Engineer: The target is a TusA family sulfurtransferase from Colwelliaceae: MIYHYDGTKEKCPIPLVQTRLLLKQLTPGDTCMLMLKDAGSIKDIPKLLLKQGYSYSQTPKANGIIEICIQAKHFDKEKKIL

The starting design is a 68-residue minibinder: MKKEFEFDGKTFVLRKEGKIYYIEVRDKNGEILVQLIFNSMPLEGYKSEKEIREMAIRTYRLLKKLQQ

Backbone model:
Amino acid sequence: MIYHYDGTKEKCPIPLVQTRLLLKQLTPGDTCMLMLKDAGSIKDIPKLLLKQGYSYSQTPKANGIIEICIQAKHFDKEKKIL
Amino acid sequence: MKKEFEFDGKTFVLRKEGKIYYIEVRDKNGEILVQLIFNSMPLEGYKSEKEIREMAIRTYRLLKKLQQ
């Protein structure tokens, strides 16, 4: 399953919380594609992904937009939010 | 910084301690319903107290979904 989130018109912390919701529903083999523009979100979301151990990539797009592609983990999901 | 308002019988608090920002929502008894901790405050993206309140309310609704 490929989940998409267009956060280009949303401001921090909304994209961060939306990303957490998407990560909660990922199962092995799923991919999550984020489109972000807010500087705070672009800074905070990679920190979340690294802290929780997700593999991801970033691709610059037009107009200051960043695409983040997140791979679902094959291990246990995060059981609570910190 | 601290901003506080009431909505739907709940108390919403947005505060900063050092470089860490908090959005906390408490019920009528003062018990914490949700708390979000984040590092980037979007003041430049929010131009009014109304926009900040709307953001805090939306954050609360999303965090409730995470708890379910």

Where do they meet?

Analyst: Along a target helix bearing I14, V17 and L21, the loop from E10 to P13 before it, and a patch around G40 and D44. The binder contributes its fourth strand, the following loop and its helix. All structures and binding outcomes here are computed, not measured.

Engineer: Compare each mutant with the parent, the best design so far. What's the predicted outcome of S40Q?

Analyst: No meaningful shift. The binder's loop serine lies against target G40 and hydrogen-bonds to D44. The longer glutamine holds no steady contact and the pose moves, so those bonds seem dispensable here. The parent stays.

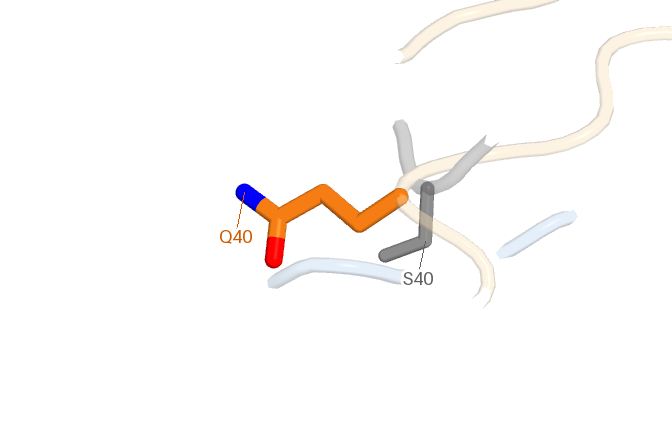
S40Q, with the old binder laid onto the new pose and no target residue near enough to draw; close-ups show old side chains gray, new ones orange and target residues blue. Only one of the repeated predictions is pictured each time, with dashes for its possible hydrogen bonds; a bond that most other predictions lack is treated as absent in the text.

Engineer: Is L36P+L66F predicted to bind more strongly?

Analyst: No, far more weakly. Binder L36, on the fourth strand, covers target P13 and V17, while helix residue L66 meets R20, L21 and K24. The mutant has no reliable placement. Proline may disrupt the strand, but either mutation could be responsible.

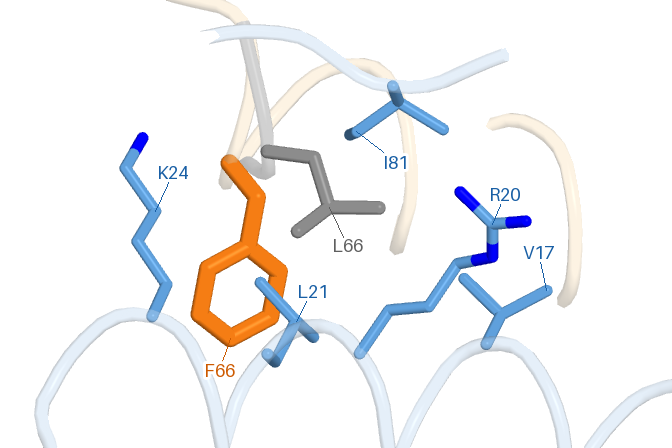
L66F laid onto the parent's pose, with target V17, R20, L21, K24 and I81.

Engineer: Does L36D+L62R weaken or strengthen the modelled grip?

Analyst: Weakens it greatly, leaving no trustworthy pose. Binder L62 normally nests among target I14, V17, Q18 and L21. Both mutations put charges against largely nonpolar surface, where shedding water is probably costly.

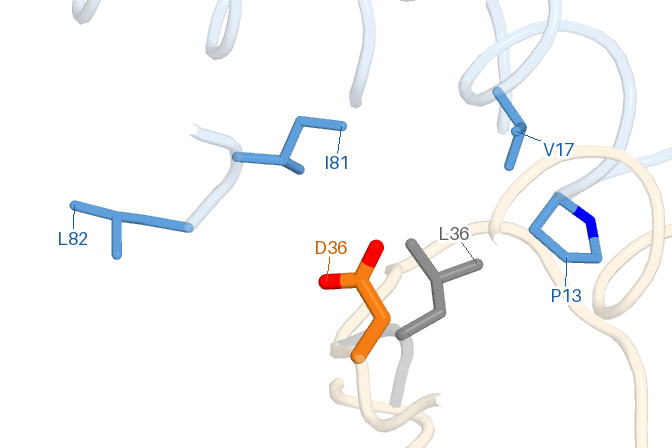
L36D laid onto the parent's pose, with target P13, V17, I81 and L82.

Engineer: Quick check on E31N+S40H: gain, loss or wash?

Analyst: A predicted gain. Binder loop position 31 has no steady contact either way. In a shifted pose, H40 keeps serine's hydrogen bonds to target D44 and rests against G40, K43 and D44. A ring offering both surface and hydrogen bonding plausibly suits this patch, though the mutations aren't separated. This becomes the parent.

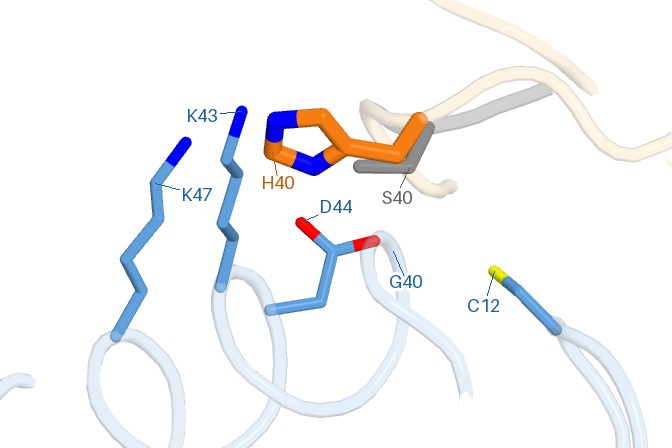
S40H, with target C12, G40, K43, D44 and K47.

Engineer: Say we put in P42D+K65R. What's expected?

Analyst: A loss. Binder loop residue P42 sits on target C12, whereas aspartate only grazes G53. Helix residue K65 brushes target L21 and K24, and arginine holds neither. The pose shifts and binder H40 loses D44, perhaps because proline was bracing the loop.

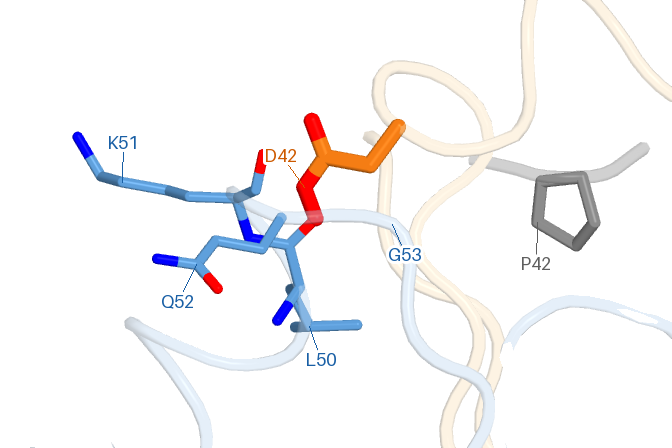
P42D, with the old binder laid onto the new pose, beside target L50, K51, Q52 and G53.

Engineer: What's the computed outcome of Q67Y+Q68E?

Analyst: A large reduction. At the binder's tail, Q67 skims target K24 and Q68 makes a backbone hydrogen bond to it. No dependable pose remains, which such modest contacts don't explain.

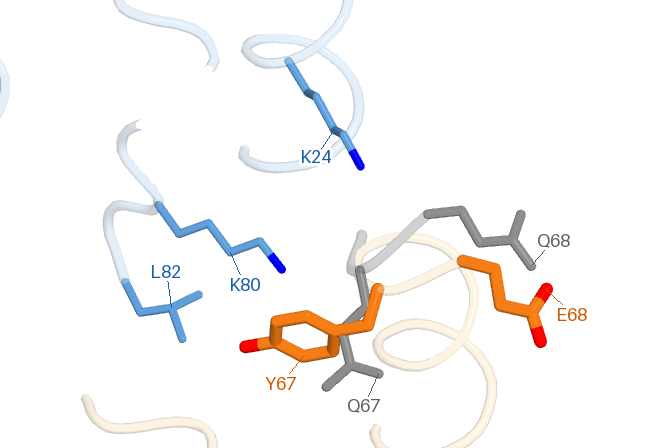
Q67Y+Q68E, with target K24, K80 and L82.

Engineer: Is L36A predicted to bind more strongly?

Analyst: No, it appears comparable, so the parent stays. Alanine gives up target P13 and V17, and the binder's loop loses some hydrogen bonds to K11 and D44. However, binder F38 picks up L16 and V17, and H40 reaches C12, which may compensate.

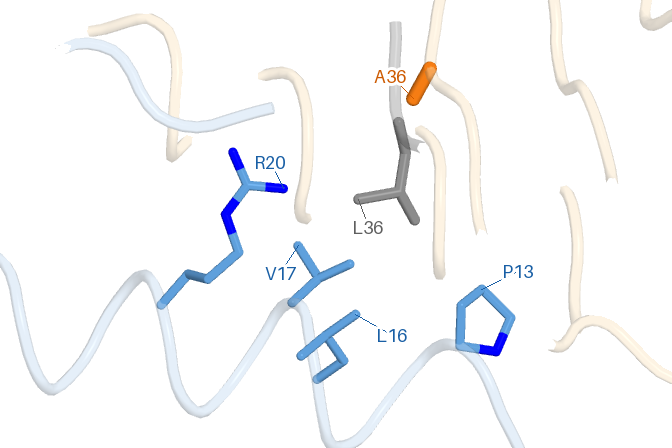
L36A, with target P13, L16, V17 and R20.

Engineer: Does Y21W+Q35E weaken or strengthen the modelled grip?

Analyst: Strengthens it. These positions, on the binder's third and fourth strands, have no steady target contact before or after, and binder Y46 loses its hydrogen bond to the backbone of target K11. The contacts don't account for the result. This is the new parent.

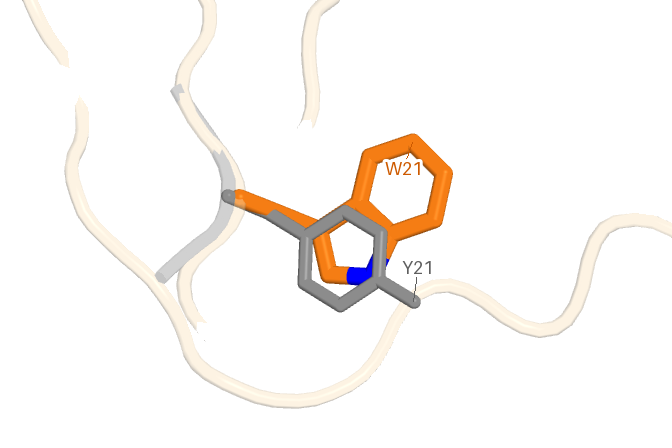
Y21W, with no target residue near enough to draw.

Engineer: L36D+N39K: gain, loss or wash?

Analyst: A large predicted loss. Aspartate abandons target P13 and V17, and lysine drops the hydrogen bonds that binder loop residue N39 makes to D44. The pose shifts and new contacts form, but binder F38 leaves P13 and H40 leaves G40. Since alanine is tolerated at 36, charge may matter more than lost bulk, though N39K could be the cause.

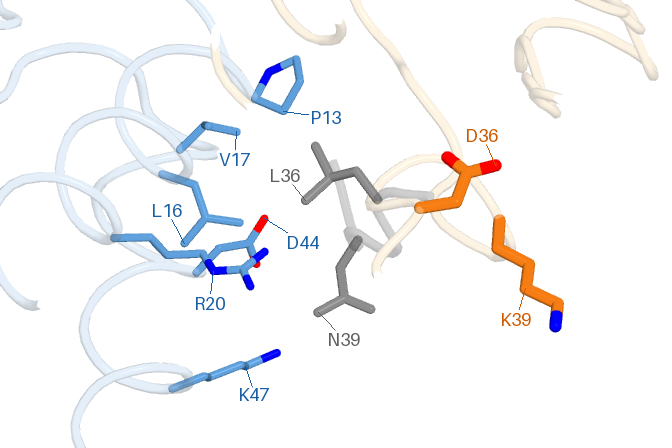
L36D+N39K, with target P13, L16, V17, R20, D44 and K47.

Engineer: Say we introduce H40E+L66F. What's expected?

Analyst: A loss. The binder takes a different pose, with position 40 off target G40, K43 and D44, and position 66 off R20, L21 and K24. Glutamate may be repelled by D44, or phenylalanine may fit poorly.

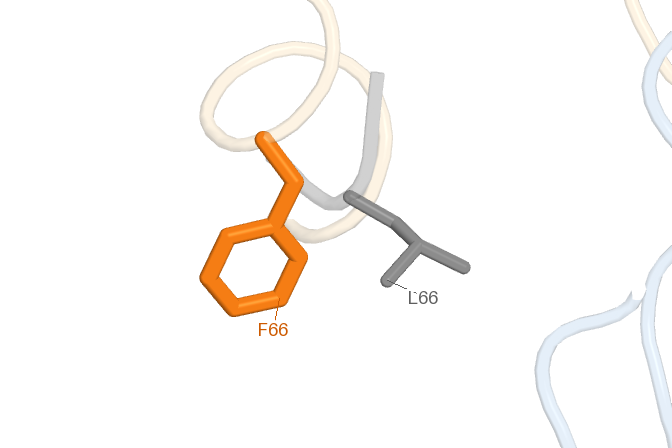
L66F, with the old binder laid onto the new pose and no target residue near enough to draw.

Engineer: What's the predicted outcome of N39V+G45P?

Analyst: A reduction. Valine keeps only the backbone hydrogen bond to target D44. In the same binder loop, G45 scarcely reaches target K11, while proline leans on it and bonds through the backbone. Binder F38 gains C12, but P42 loses it and M55 loses I14. Both new residues restrict the backbone, possibly straining the loop.

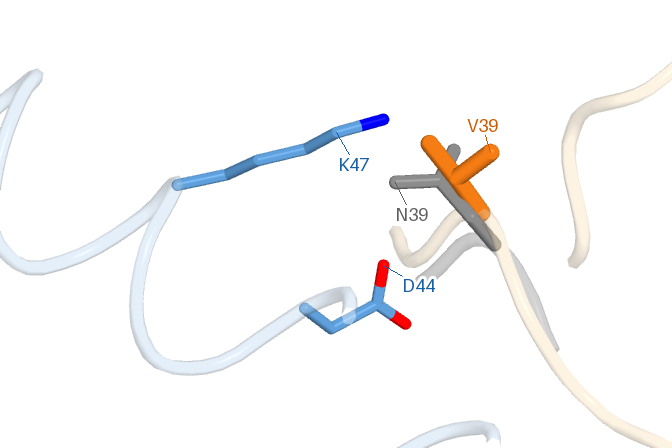
N39V, with target D44 and K47.

Engineer: Is G45A predicted to bind more strongly?

Analyst: Yes, it appears to. Alanine rests against target K11, which glycine hardly touches, and binder E51 gains a salt bridge to that lysine. The methyl group may steady the loop and help position K11. This becomes the parent.

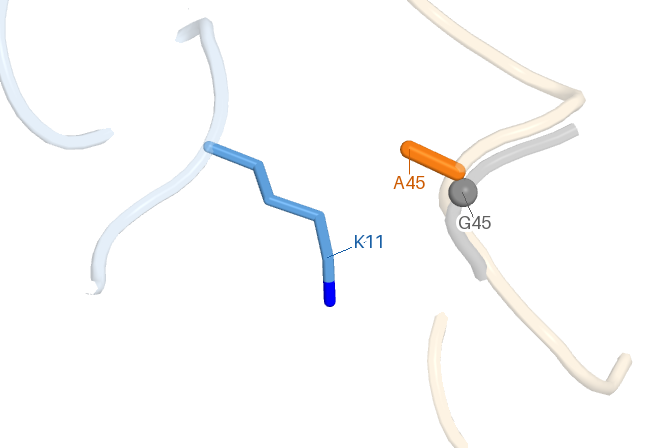
G45A, with target K11.

Engineer: Does K65I weaken or strengthen the modelled grip?

Analyst: Weakens it. In this parent, binder K65 lies against target L21. Isoleucine has no steady contact, and the pose is different. Lysine's flexible stem and water-friendly tip may suit this edge better than a branched hydrocarbon.

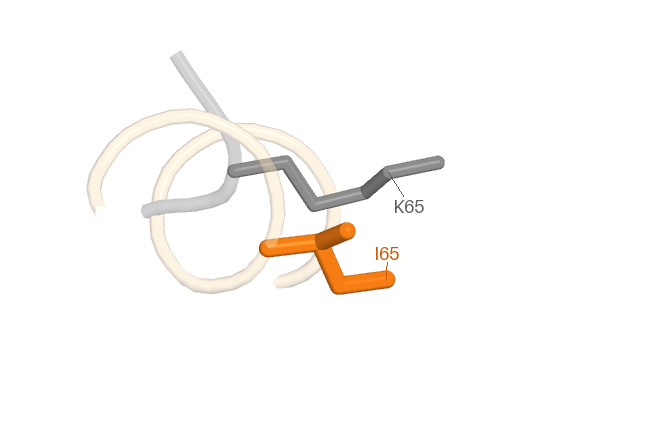
K65I, with the old binder laid onto the new pose and no target residue near enough to draw.

Engineer: N39G: gain, loss or wash?

Analyst: A large predicted loss. Binder N39 now only brushes target D44 and K47. Glycine adds a backbone hydrogen bond to D44, while binder F38 gains C12 and A45 bonds to K11. Those contacts don't explain the drop; asparagine may help shape the loop.

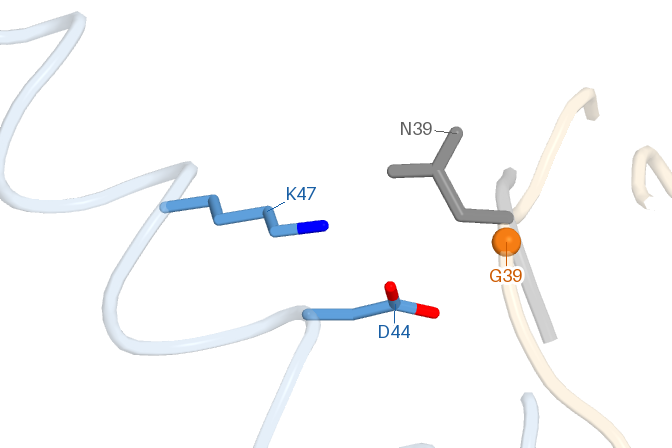
N39G, with target D44 and K47.

Engineer: Say we make N39E+T59M. What's expected?

Analyst: A loss. Glutamate forms a salt bridge with target K47 but sits near the like charge of D44. On the binder's helix, methionine presses on target P13, I14 and V17, which threonine just skims, and binder L62 loses V17. Repulsion or crowding could be responsible.

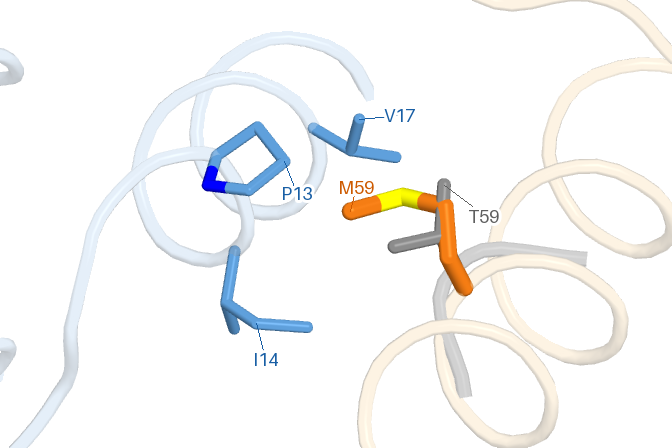
T59M, with target P13, I14 and V17.

Engineer: What's the computed outcome of K64L?

Analyst: No meaningful shift. Neither residue at this binder helix position steadily touches the target, so the added hydrophobic surface presumably goes unused. The parent stays.

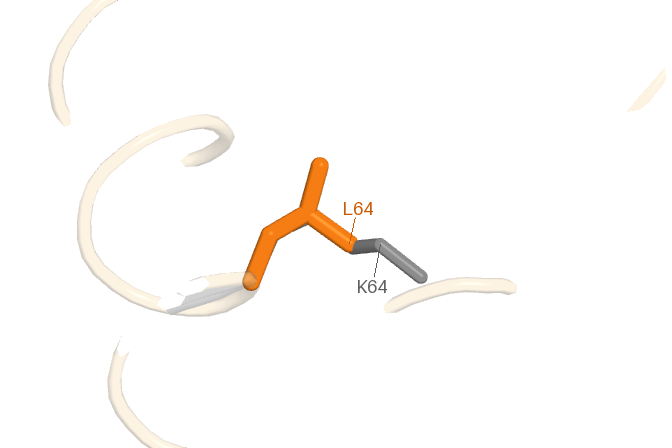
K64L, with no target residue near enough to draw.

Engineer: Is N39S predicted to bind more strongly?

Analyst: No, more weakly. Serine touches target K43 and hydrogen-bonds to D44, beyond asparagine's glancing contact. Binder F38 gains C12 and K65 bonds to K24, but L62 loses I14. As with glycine, extra contacts don't help, again suggesting a structural role for asparagine.

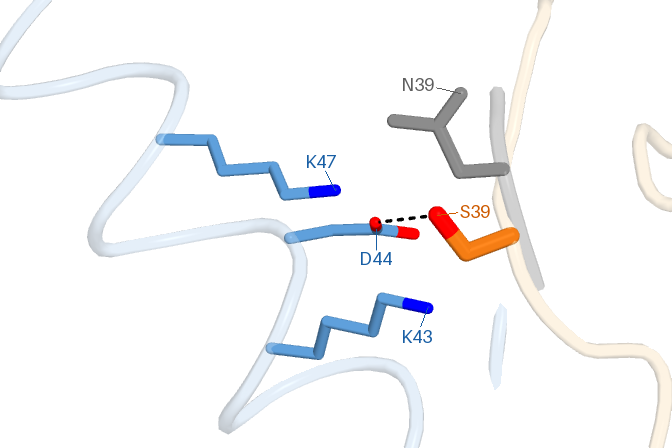
N39S, with target K43, D44 and K47.

Engineer: Does F38L+L66I weaken or strengthen the modelled grip?

Analyst: Weakens it. Leucine at binder strand position 38 still meets target P13. Isoleucine keeps R20, L21 and the backbone bond to K24, but no longer packs against that lysine. The binder's loop gains contacts with K11 and P13, while L62 loses I14 and L21. Altered side-chain shapes may unseat the helix, though neither mutation is isolated.

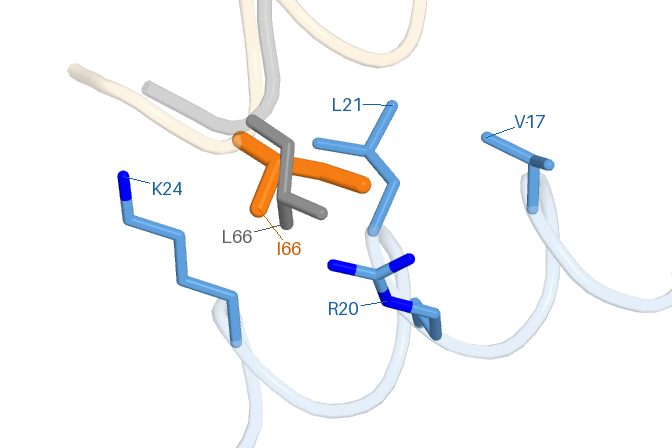
L66I, with target V17, R20, L21 and K24.

Engineer: Which design is best overall?

Analyst: The one carrying Y21W+E31N+Q35E+S40H+G45A, predicted to bind far better than the start, with a confidently modelled interface: MKKEFEFDGKTFVLRKEGKIWYIEVRDKNGNILVELIFNHMPLEAYKSEKEIREMAIRTYRLLKKLQQ

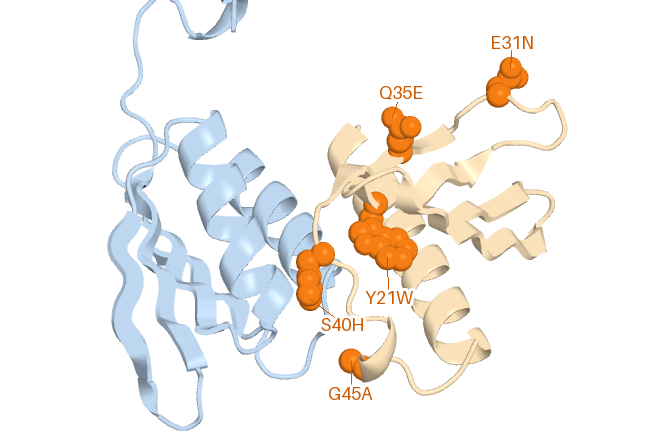
The final complex, with the target pale blue, the binder pale orange and side chains that differ from the start as orange spheres.

Engineer: So what does this target want?

Analyst: The predictions favor nonpolar cover over target P13, I14, V17 and L21, supplied by binder L36, F38, M55, L62, L63 and L66, although alanine can serve at 36. Around that, they favor complementary charges: binder R58 with target E10, and E51 with K11. The binder's tail meets target K24 through backbone hydrogen bonds.

In the binder's loop, they favor histidine at 40 against target G40 and D44, proline at 42 on C12, and alanine at 45 beside Y46 on K11. Keep binder N39 and K65, since replacing either alone lowers predicted binding.

From paired mutations, the more tentative advice is to avoid charges at binder 36 and 62, proline in the fourth strand, acids near target D44, and changes to L66 or the terminal glutamines. Extra contacts alone are no guarantee of better predicted binding.